# Redesigning a minibinder against a Deinococcus asparaginase

Our target was the probable L-asparaginase (ansA) of Deinococcus radiodurans.

Target sequence: MPASLPRLALIHTGGTIASRPSPDGRGLTPQTPPALPGLEGVQVSEHQPFNLPSPHVTPAHMQQLAHLIEQLAGGHDAVVVTHGTDTLEETAFFLHLCLPAGLPVVLTGSMRHAEEVSWDGPGNLLDAAQVALCPQTAGRGPLVVFGGDIFDARTVTKVHTSAVDAFGGYPGPIGRIDRTAAGPQVHYFARPEPRPTFRPVTLERRVEILYAYAGWQGEGYAGALERADGLVIAALGTGNLPPELLPLIAATDKPVVLATRTHAGPILPVYGYAGGGATLVEAGAIPASFLNAHKARLLLLVLLNLGASREDIRRVFTQGVF

Starting minibinder: SKVTITLRVDSPEEARKILWEIIFLAYRYGAIVEFYIRNGKVTFWIRVNDPEEAERIAEEIKKLAEELGLKVEVEVREKE

In silico complex, binder last:
């Protein structure tokens, strides 16, 4: 008897890749999930835990997805997830935090729908499947594959609203898949990194995001702090805020994480003026490292639901233990 | 991973005292950490590629547990 075929779980969650124009002209509506283009010698199982546009996806949906993937792990060699692109990077990061690294999990979607000329769904889906089954992918945790690029879940982000090559991030992809006469070739530019797996039982804690801008005096801060167990602030530049925020941050025991509204780069708490990043960190603010605000929110949410102290949270963020 | 260190802690309350230190320790050595609760006990699995590093990690865990006043069970097993 031949050796058993590779077993791939294909999980559909929705998005443009699973949408088409409605017959009544009211725009894109969810439809039957896309068929996987022909993939020889692979056993494929298909699953659909939900069918949502990505703006409707919540952390509870991400946890449901994580549980399904864990259930499938014993029977499969790899997982591909189709997902809408607006929150795909958040689902990818949540899975990165909450799934063990052993089973390959690759997320993808499309910018175009099935009725558009040169639609990108089939290419992205086939690329994702071939990356997921590639031996070098094992141990890397969840990845995003889009337009032939392979992205780390910690850094990938949607950088364009409409372009087919909408995904990027700093420092960029960690690999590529290209097609040759001899078949697909997968190349990685980075080695797998060890990291912990976080397993919150519930996600009932609350984390809100505030956005800094020129002239902000802390409007909305008190209300957000009252409602939330922790805050993320998309701060200015390397992690600076207007001076009015300094005493507000100093006055709370709740974790306040500084991310940046800048496109890329880490928090560098070096400025000593009132509201400068050094003063904010001295007052107890936690630098988000290189995570953007919505990924920092997910990490903080997970840590709070695990009962982490403010000091534990600070160590995870500043030592990059994710 | 070549070696698995299994750490068992008698209760979730005791596990919370050591949880983050185990995570940070494993990270320093490049080890993978998982944990879960069964039958009222908490079990950590720490997966390490180098047996000598695994022994050092296990000794650090025992020292940390002593410093925290915790009774823990630590087991080191190599994978074939």
């Amino acid at each position: 008897m031949p050796a058993s075929l590779p077993r791939l779980a294909l999980i559909h969650t929705g998005g443009t890749i699973a949408s088409r124009p409605s017959p009544d002209g009211r725009g894109l509506t969810p439809q039957t999930p896309p068929a996987l283009p022909g993939l020889e010698g692979v056993q494929v199982s298909e699953h659909q835990p939900f069918n949502l546009p990505s703006p409707h996806v919540t952390p509870a949906h991400m946890q449901q997805l994580a549980h399904l993937i864990e259930q499938l792990a014993g029977g499969h060699d790899a997982v591909v997830v189709t997902h809408g692109t607006d929150t795909l990077e958040e689902t990818a990061f949540f899975l990165h935090l909450c799934l063990p690294a052993g089973l390959p999990v690759v997320l993808t979607g499309s910018m175009r729908h099935a009725e558009e000329v040169s639609w990108d769904g089939p290419g992205n889906l086939l690329d994702a499947a071939q990356v997921a089954l590639c031996p070098q992918t094992a141990g890397r945790g969840p990845l995003v594959v889009f337009g032939g690029d392979i992205f780390d879940a910690r850094t990938v982000t949607k950088v364009h609203t409409s372009a087919v090559d909408a995904f990027g991030g700093y420092p960029g992809p960690i690999g590529r898949i290209d097609r040759t006469a001899a078949g697909p070739q997968v190349h990685y530019f980075a080695r797998p990194e060890p990291r912990p797996t976080f397993r919150p039982v519930t996600l009932e804690r609350r984390v809100e995001i505030l956005y800094a801008y020129a002239g902000w005096q802390g409007e909305g801060y008190a209300g957000a702090l009252e409602r939330a167990d922790g805050l993320v602030i998309a701060a200015l530049g390397t992690g600076n805020l207007p001076p009015e925020l300094l005493p507000l941050i100093a006055a709370t025991d709740k974790p306040v994480v500084l991310a940046t509204r800048t496109h890329a780069g880490p928090i560098l708490p070096v400025y000593g003026y009132a509201g400068g990043g050094a003063t904010l960190v001295e007052a107890g603010a936690i630098p988000a490292s290189f995570l953007n605000a919505h990924k920092a929110r997910l990490l903080l949410l997970v840590l709070l639901n695990l009962g982490a102290s403010r000091e534990d949270i600070r160590r995870v963020f500043t030592q990059g233990v994710f | 991973s070549k070696v698995t260190i299994t750490l068992r802690v008698d209760s979730p309350e005791e596990a919370r005292k050591i949880l983050w230190e185990i995570i940070f320790l494993a990270y320093r050595y490049g080890a993978i950490v998982e944990f879960y609760i069964r039958n009222g006990k908490v079990t950590f699995w720490i997966r390490v590629n180098d047996p000598e590093e695994a022994e050092r990690i296990a000794e650090e865990i025992k020292k940390l547990a002593e410093e925290l006043g915790l009774k823990v069970e630590v087991e080191v097993r190599e994978k074939e």

Every structure and every effect on binding here was a computational prediction, not a measurement.

## W20→T, F24→Q, A31→V and F35→L

We began with three binder aromatics replaced, in helix 1 and strand 2, and a loop alanine enlarged. The starting design had no reliable placement on the target, so the old residues had no assignable contacts. Taken together, the substitutions appeared neutral for predicted binding. The variant was just as unsettled, and the parent stayed.

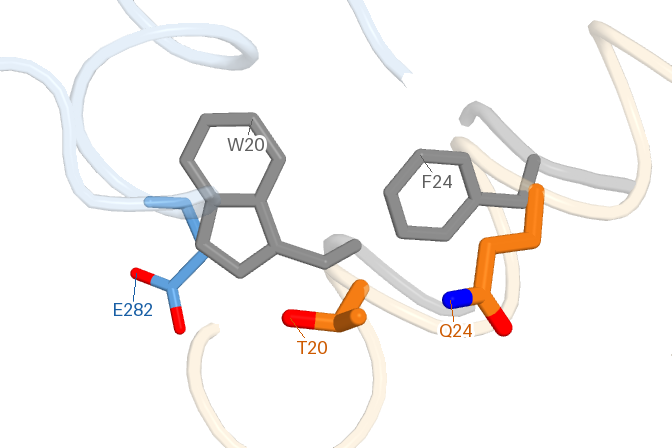
W20→T and F24→Q near target E282, with the old binder overlaid on the new pose, old side chains gray, new ones orange and target residues blue. Dashes in these pictures mark polar contacts in a single prediction; the description keeps to bonds found in a majority of the models.

## E21→Y, F24→E, V33→T and F35→W

Next came two substitutions in helix 1 and two in strand 2, again at residues without known partners. This variant was predicted to engage the target as poorly as the parent did. No trustworthy contacts emerged, and it was dropped.

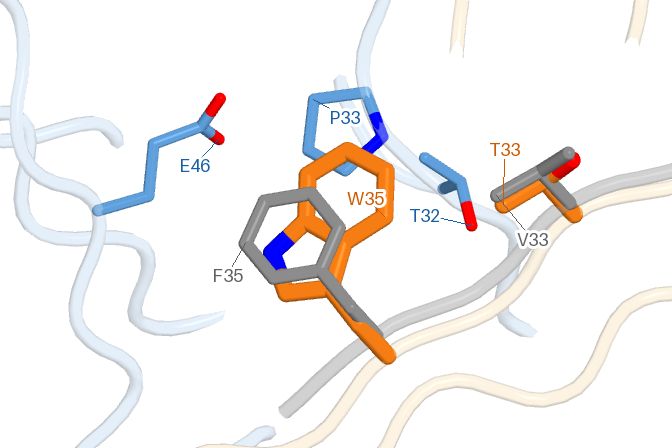
F35→W and V33→T with target T32, P33 and E46, the old binder overlaid on the new pose.

## L19→A, R28→K, I32→E and I37→L

This variant changed positions 19 and 28 in helix 1 and 32 and 37 in strand 2, none with an established contact. When these went into the binder, predicted affinity held at the same poor level. The placement remained uncertain, but this variant nevertheless became the parent.

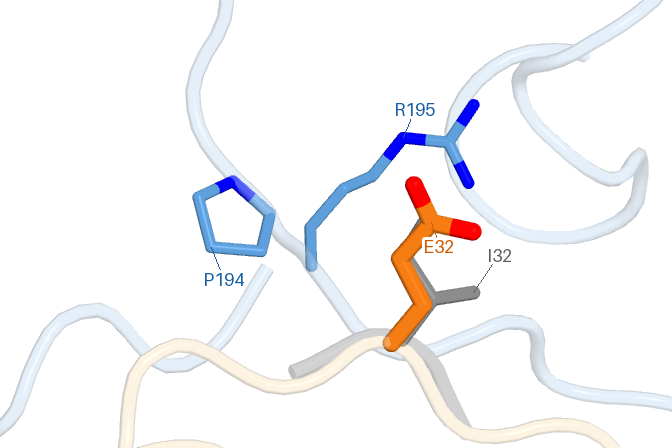
I32→E with target P194 and R195.

## E34→Q and T43→V

Here strand 2 lost a charge and strand 3 a hydroxyl, in a parent still lacking a defined interface. The computed verdict was affinity-neutral. There was still no dependable pose to interpret, and neither substitution was kept.

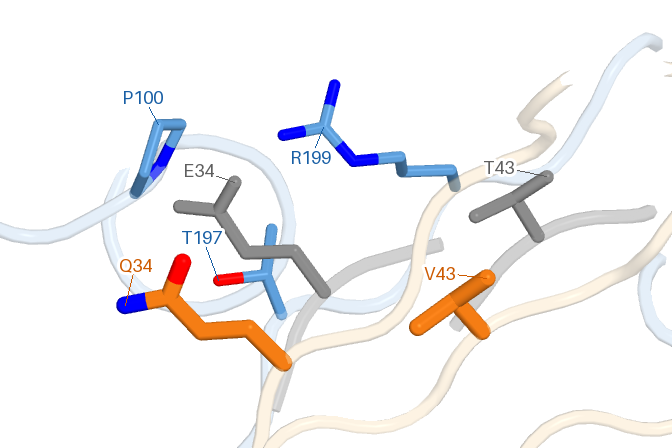
E34→Q and T43→V with target P100, T197 and R199.

## F35→W

Then a single substitution enlarged F35 in strand 2, which had no assignable partner. Evaluated computationally, it helped binding, and the variant became the parent.

We now had a credible pose, with binder W35 resting against target L306. The broader indole plausibly supplied enough nonpolar surface to settle this binder. Context evidently mattered, since the same substitution had not rescued the earlier variant that also carried F24→E.

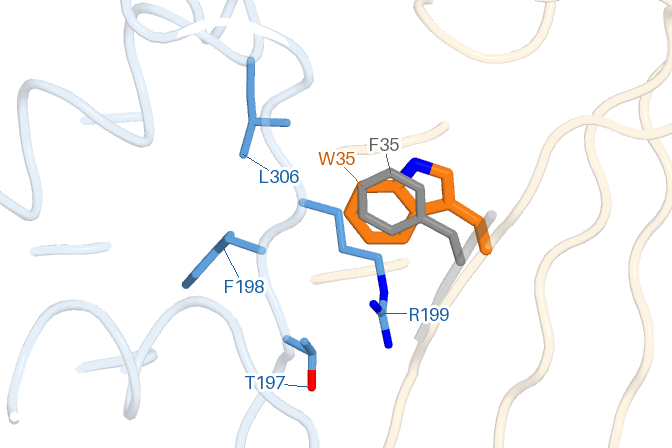
F35→W with target T197, F198, R199 and L306.

## W20→V, I23→H, F24→I and V33→Y

In binder helix 1, W20 had nestled among target F198, L303, L306, A308, D312 and V316, while F24 lay against target R315, V316 and V321. Binder I23 and, from strand 2, V33 both touched target P196.

As a group, the substitutions appeared to disfavor predicted binding, and the parent stayed. The variant no longer docked reliably. Smaller side chains at 20 and 24 may have left the nonpolar surface underfilled, although crowding around target P196 could also have contributed.

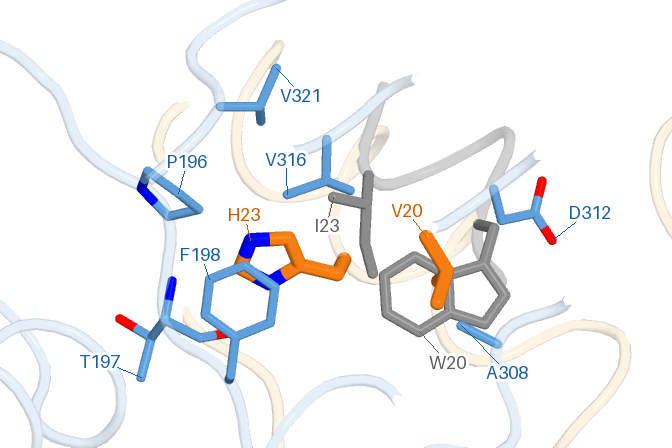
W20→V and I23→H with target P196, F198, A308, D312, V316 and V321.

## W20→R, I23→Q, F24→Y, Y27→F and V33→T

The same positions changed again: W20 from the patch around target F198, F24 from beside target V316, and I23 and V33 from target P196. Joining them was Y27 of helix 1, which had touched target V321.

This variant was predicted to engage the target less strongly than the parent did, and was discarded. Its placement became uncertain. Burying charged and polar groups against nonpolar residues was probably costly, but no single substitution could be blamed.

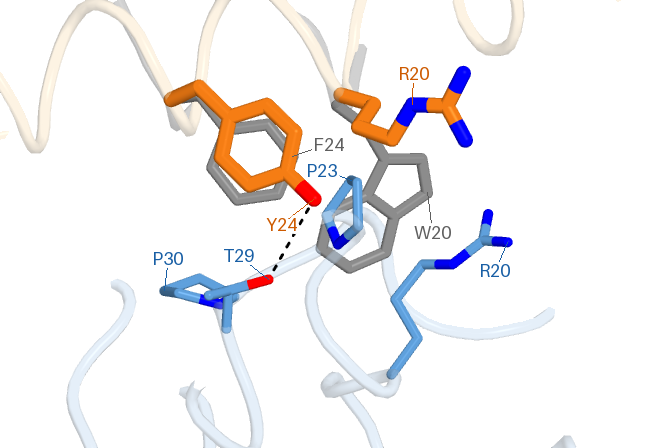
W20→R and F24→Y with target R20, P23, T29 and P30, the old binder overlaid on the new pose.

## L7→F, A19→L, Y27→W, L37→I and R38→T

Of these binder residues, only Y27 had a consistent partner, target V321. L7 sat in strand 1 and R38 in strand 2, while the substitutions at 19 and 37 restored the starting residues. With all five in the binder, predicted affinity rose, and the variant became the parent.

Binder W27 spread across target P196, G320 and V321, and the other new residues made no lasting contact. Elsewhere, binder E32 now met target P194, and W35 gained packing and a backbone hydrogen bond with target R199. The larger ring at 27 was a tempting explanation, but the other substitutions might have helped by adjusting the fold.

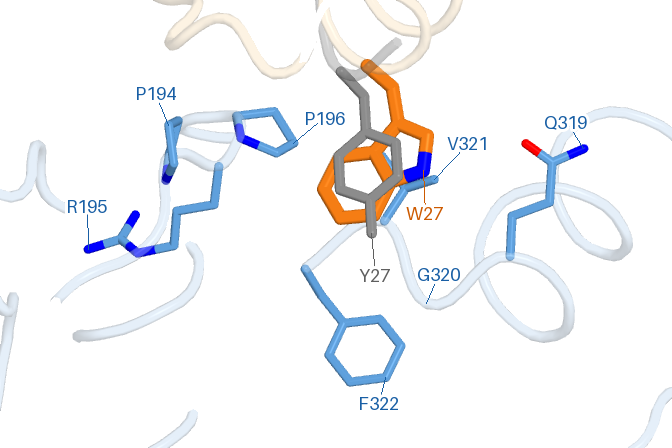
Y27→W with target P194 to P196 and Q319 to F322.

## W35→F, T38→R and N49→W

Binder W35 had leaned on target R199 and L306, with a backbone hydrogen bond to the arginine. Neither T38 nor the loop residue N49 had touched the target consistently. In the computed evaluation, the combination hurt binding badly, and it was dropped.

No reliable pose remained. The smaller ring might have contributed, but so might a bulky tryptophan disturbing the binder's loop. The contacts did not settle the matter.

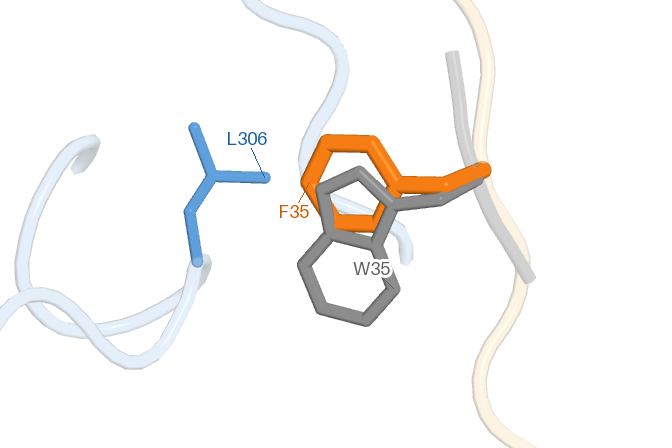
W35→F with target L306, the old binder overlaid on the new pose.

## E32→D

This substitution shortened an acidic side chain in strand 2 that had rested against target P194. Taken on its own, it appeared roughly neutral for predicted binding, so E32 stayed.

Binder D32 kept that contact and hydrogen-bonded to the backbone of target R195, while W35 lost its packing against target R199. Perhaps gain and loss cancelled, or perhaps neither was worth much.

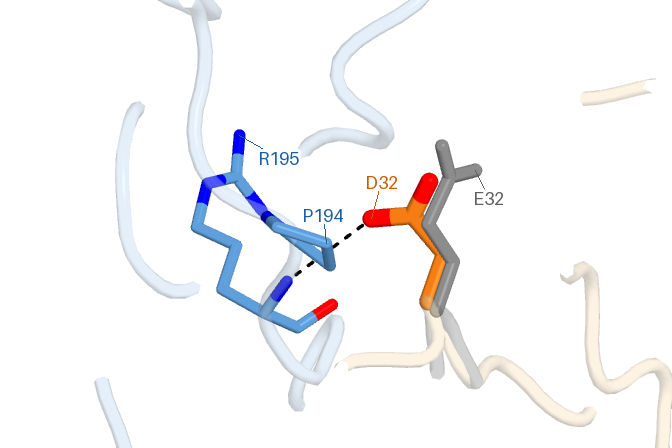
E32→D with target P194 and R195.

## V33→T, W35→F and T38→Y

All three sat in strand 2. V33 had touched target P196 and paired backbone to backbone with target T197, W35 had met target R199 and L306, and T38 had no regular partner. The variant was predicted to engage the target about as strongly as the parent did, and was not adopted.

Threonine, shaped much like valine, preserved the contacts at 33. F35 kept target L306 but lost R199, and binder E32 left target P194. Binder R16 and W27 picked up target G307 and R195, respectively, while binder E21 approached the like-charged target D312.

So phenylalanine at 35 was tolerable in this company. That shifted suspicion for the earlier collapse toward N49→W, or toward that particular combination.

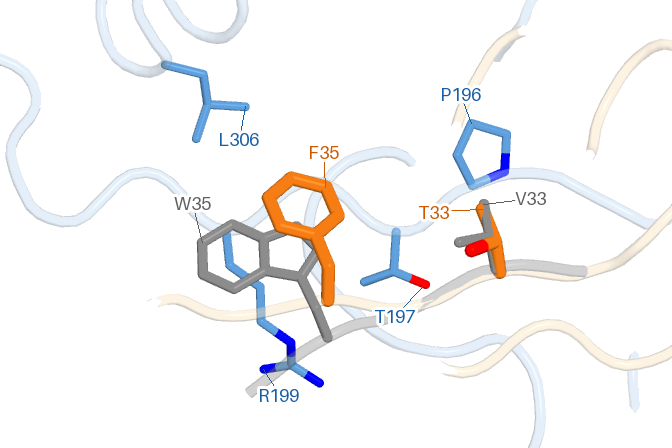
W35→F and V33→T with target P196, T197, R199 and L306.

## W27→H

Back in helix 1, W27 had covered target P196, G320 and V321. The computed verdict on histidine was affinity-enhancing, and this variant became the parent.

H27 stayed against target V321 and hydrogen-bonded to the backbone of target Q319, although binder W35 lost its packing on target R199. A compact ring satisfying a backbone polar group apparently suited this spot better than broad coverage did.

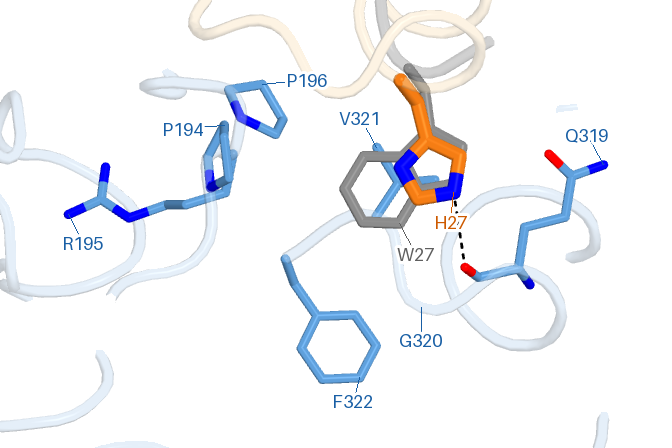
W27→H with target P194 to P196 and Q319 to F322.

## W20→K and E34→Y

Binder W20 had occupied the largely nonpolar patch around target F198, L303 and V316. E34, in strand 2, had touched target P100 and formed a salt bridge with target R199. When both substitutions went in, predicted affinity fell sharply, and the parent stayed.

The binder lost any convincing placement. Lysine was probably a poor replacement for a broad ring, consistent with the other variants that removed W20 from a docked parent. But tyrosine also removed the salt bridge's negative charge, and the effects could not be separated.

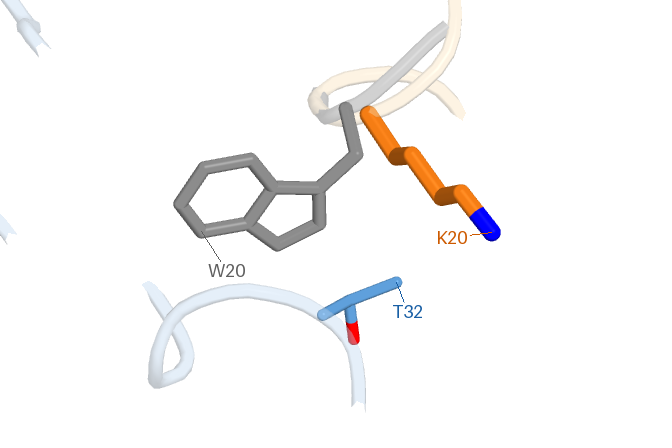
W20→K with target T32, the old binder overlaid on the new pose.

## F24→Q

In helix 1, F24 had lain against target D312, R315, V316 and V321. Evaluated alone, glutamine hurt predicted binding and was not kept.

The binder adopted a different pose, with Q24 hydrogen-bonded to target Q48. A flexible amide presumably could not replace a flat nonpolar ring against the target's valines.

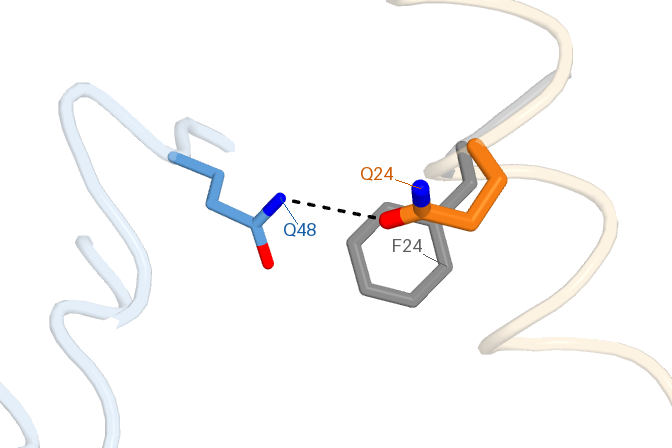
F24→Q with target Q48, the old binder overlaid on the new pose.

## L7→F, Y27→H, R28→K, I32→E, F35→W and R38→T

These were the net substitutions in the best design, the W27→H variant. It was predicted to bind far better than the start, with moderate confidence in its interface.

Final minibinder: SKVTITFRVDSPEEARKILWEIIFLAHKYGAEVEWYITNGKVTFWIRVNDPEEAERIAEEIKKLAEELGLKVEVEVREKE

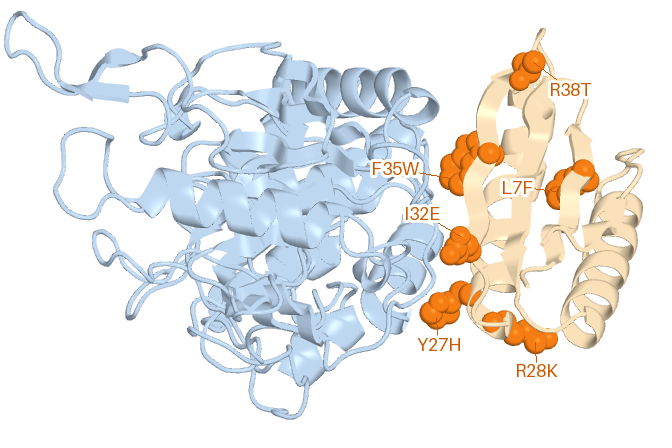
The final complex, with the target pale blue, the binder pale orange and side chains that differ from the start as orange spheres.

So what did this target want? Along binder helix 1, the predictions favored a large aromatic at 20 against target F198, L303 and L306, and phenylalanine at 24 against target V316 and V321. At 27 they preferred histidine, reaching the backbone of target Q319. Alongside these, nonpolar I23 covered target P196, and E21 paired with target R315.

Along strand 2, they favored a small branched residue at 33, its backbone paired with target T197, and an aromatic at 35, where tryptophan had the best support. Either acidic residue served at 32, while E34 complemented target R199, though it was never tested alone.

The predictions argued against shrinking the aromatics at 20 and 24 or making them polar, with the cleanest evidence at 24. They also cautioned against trusting a new hydrogen bond for its own sake: one accompanied a gain at 27, little change at 32 and a loss at 24.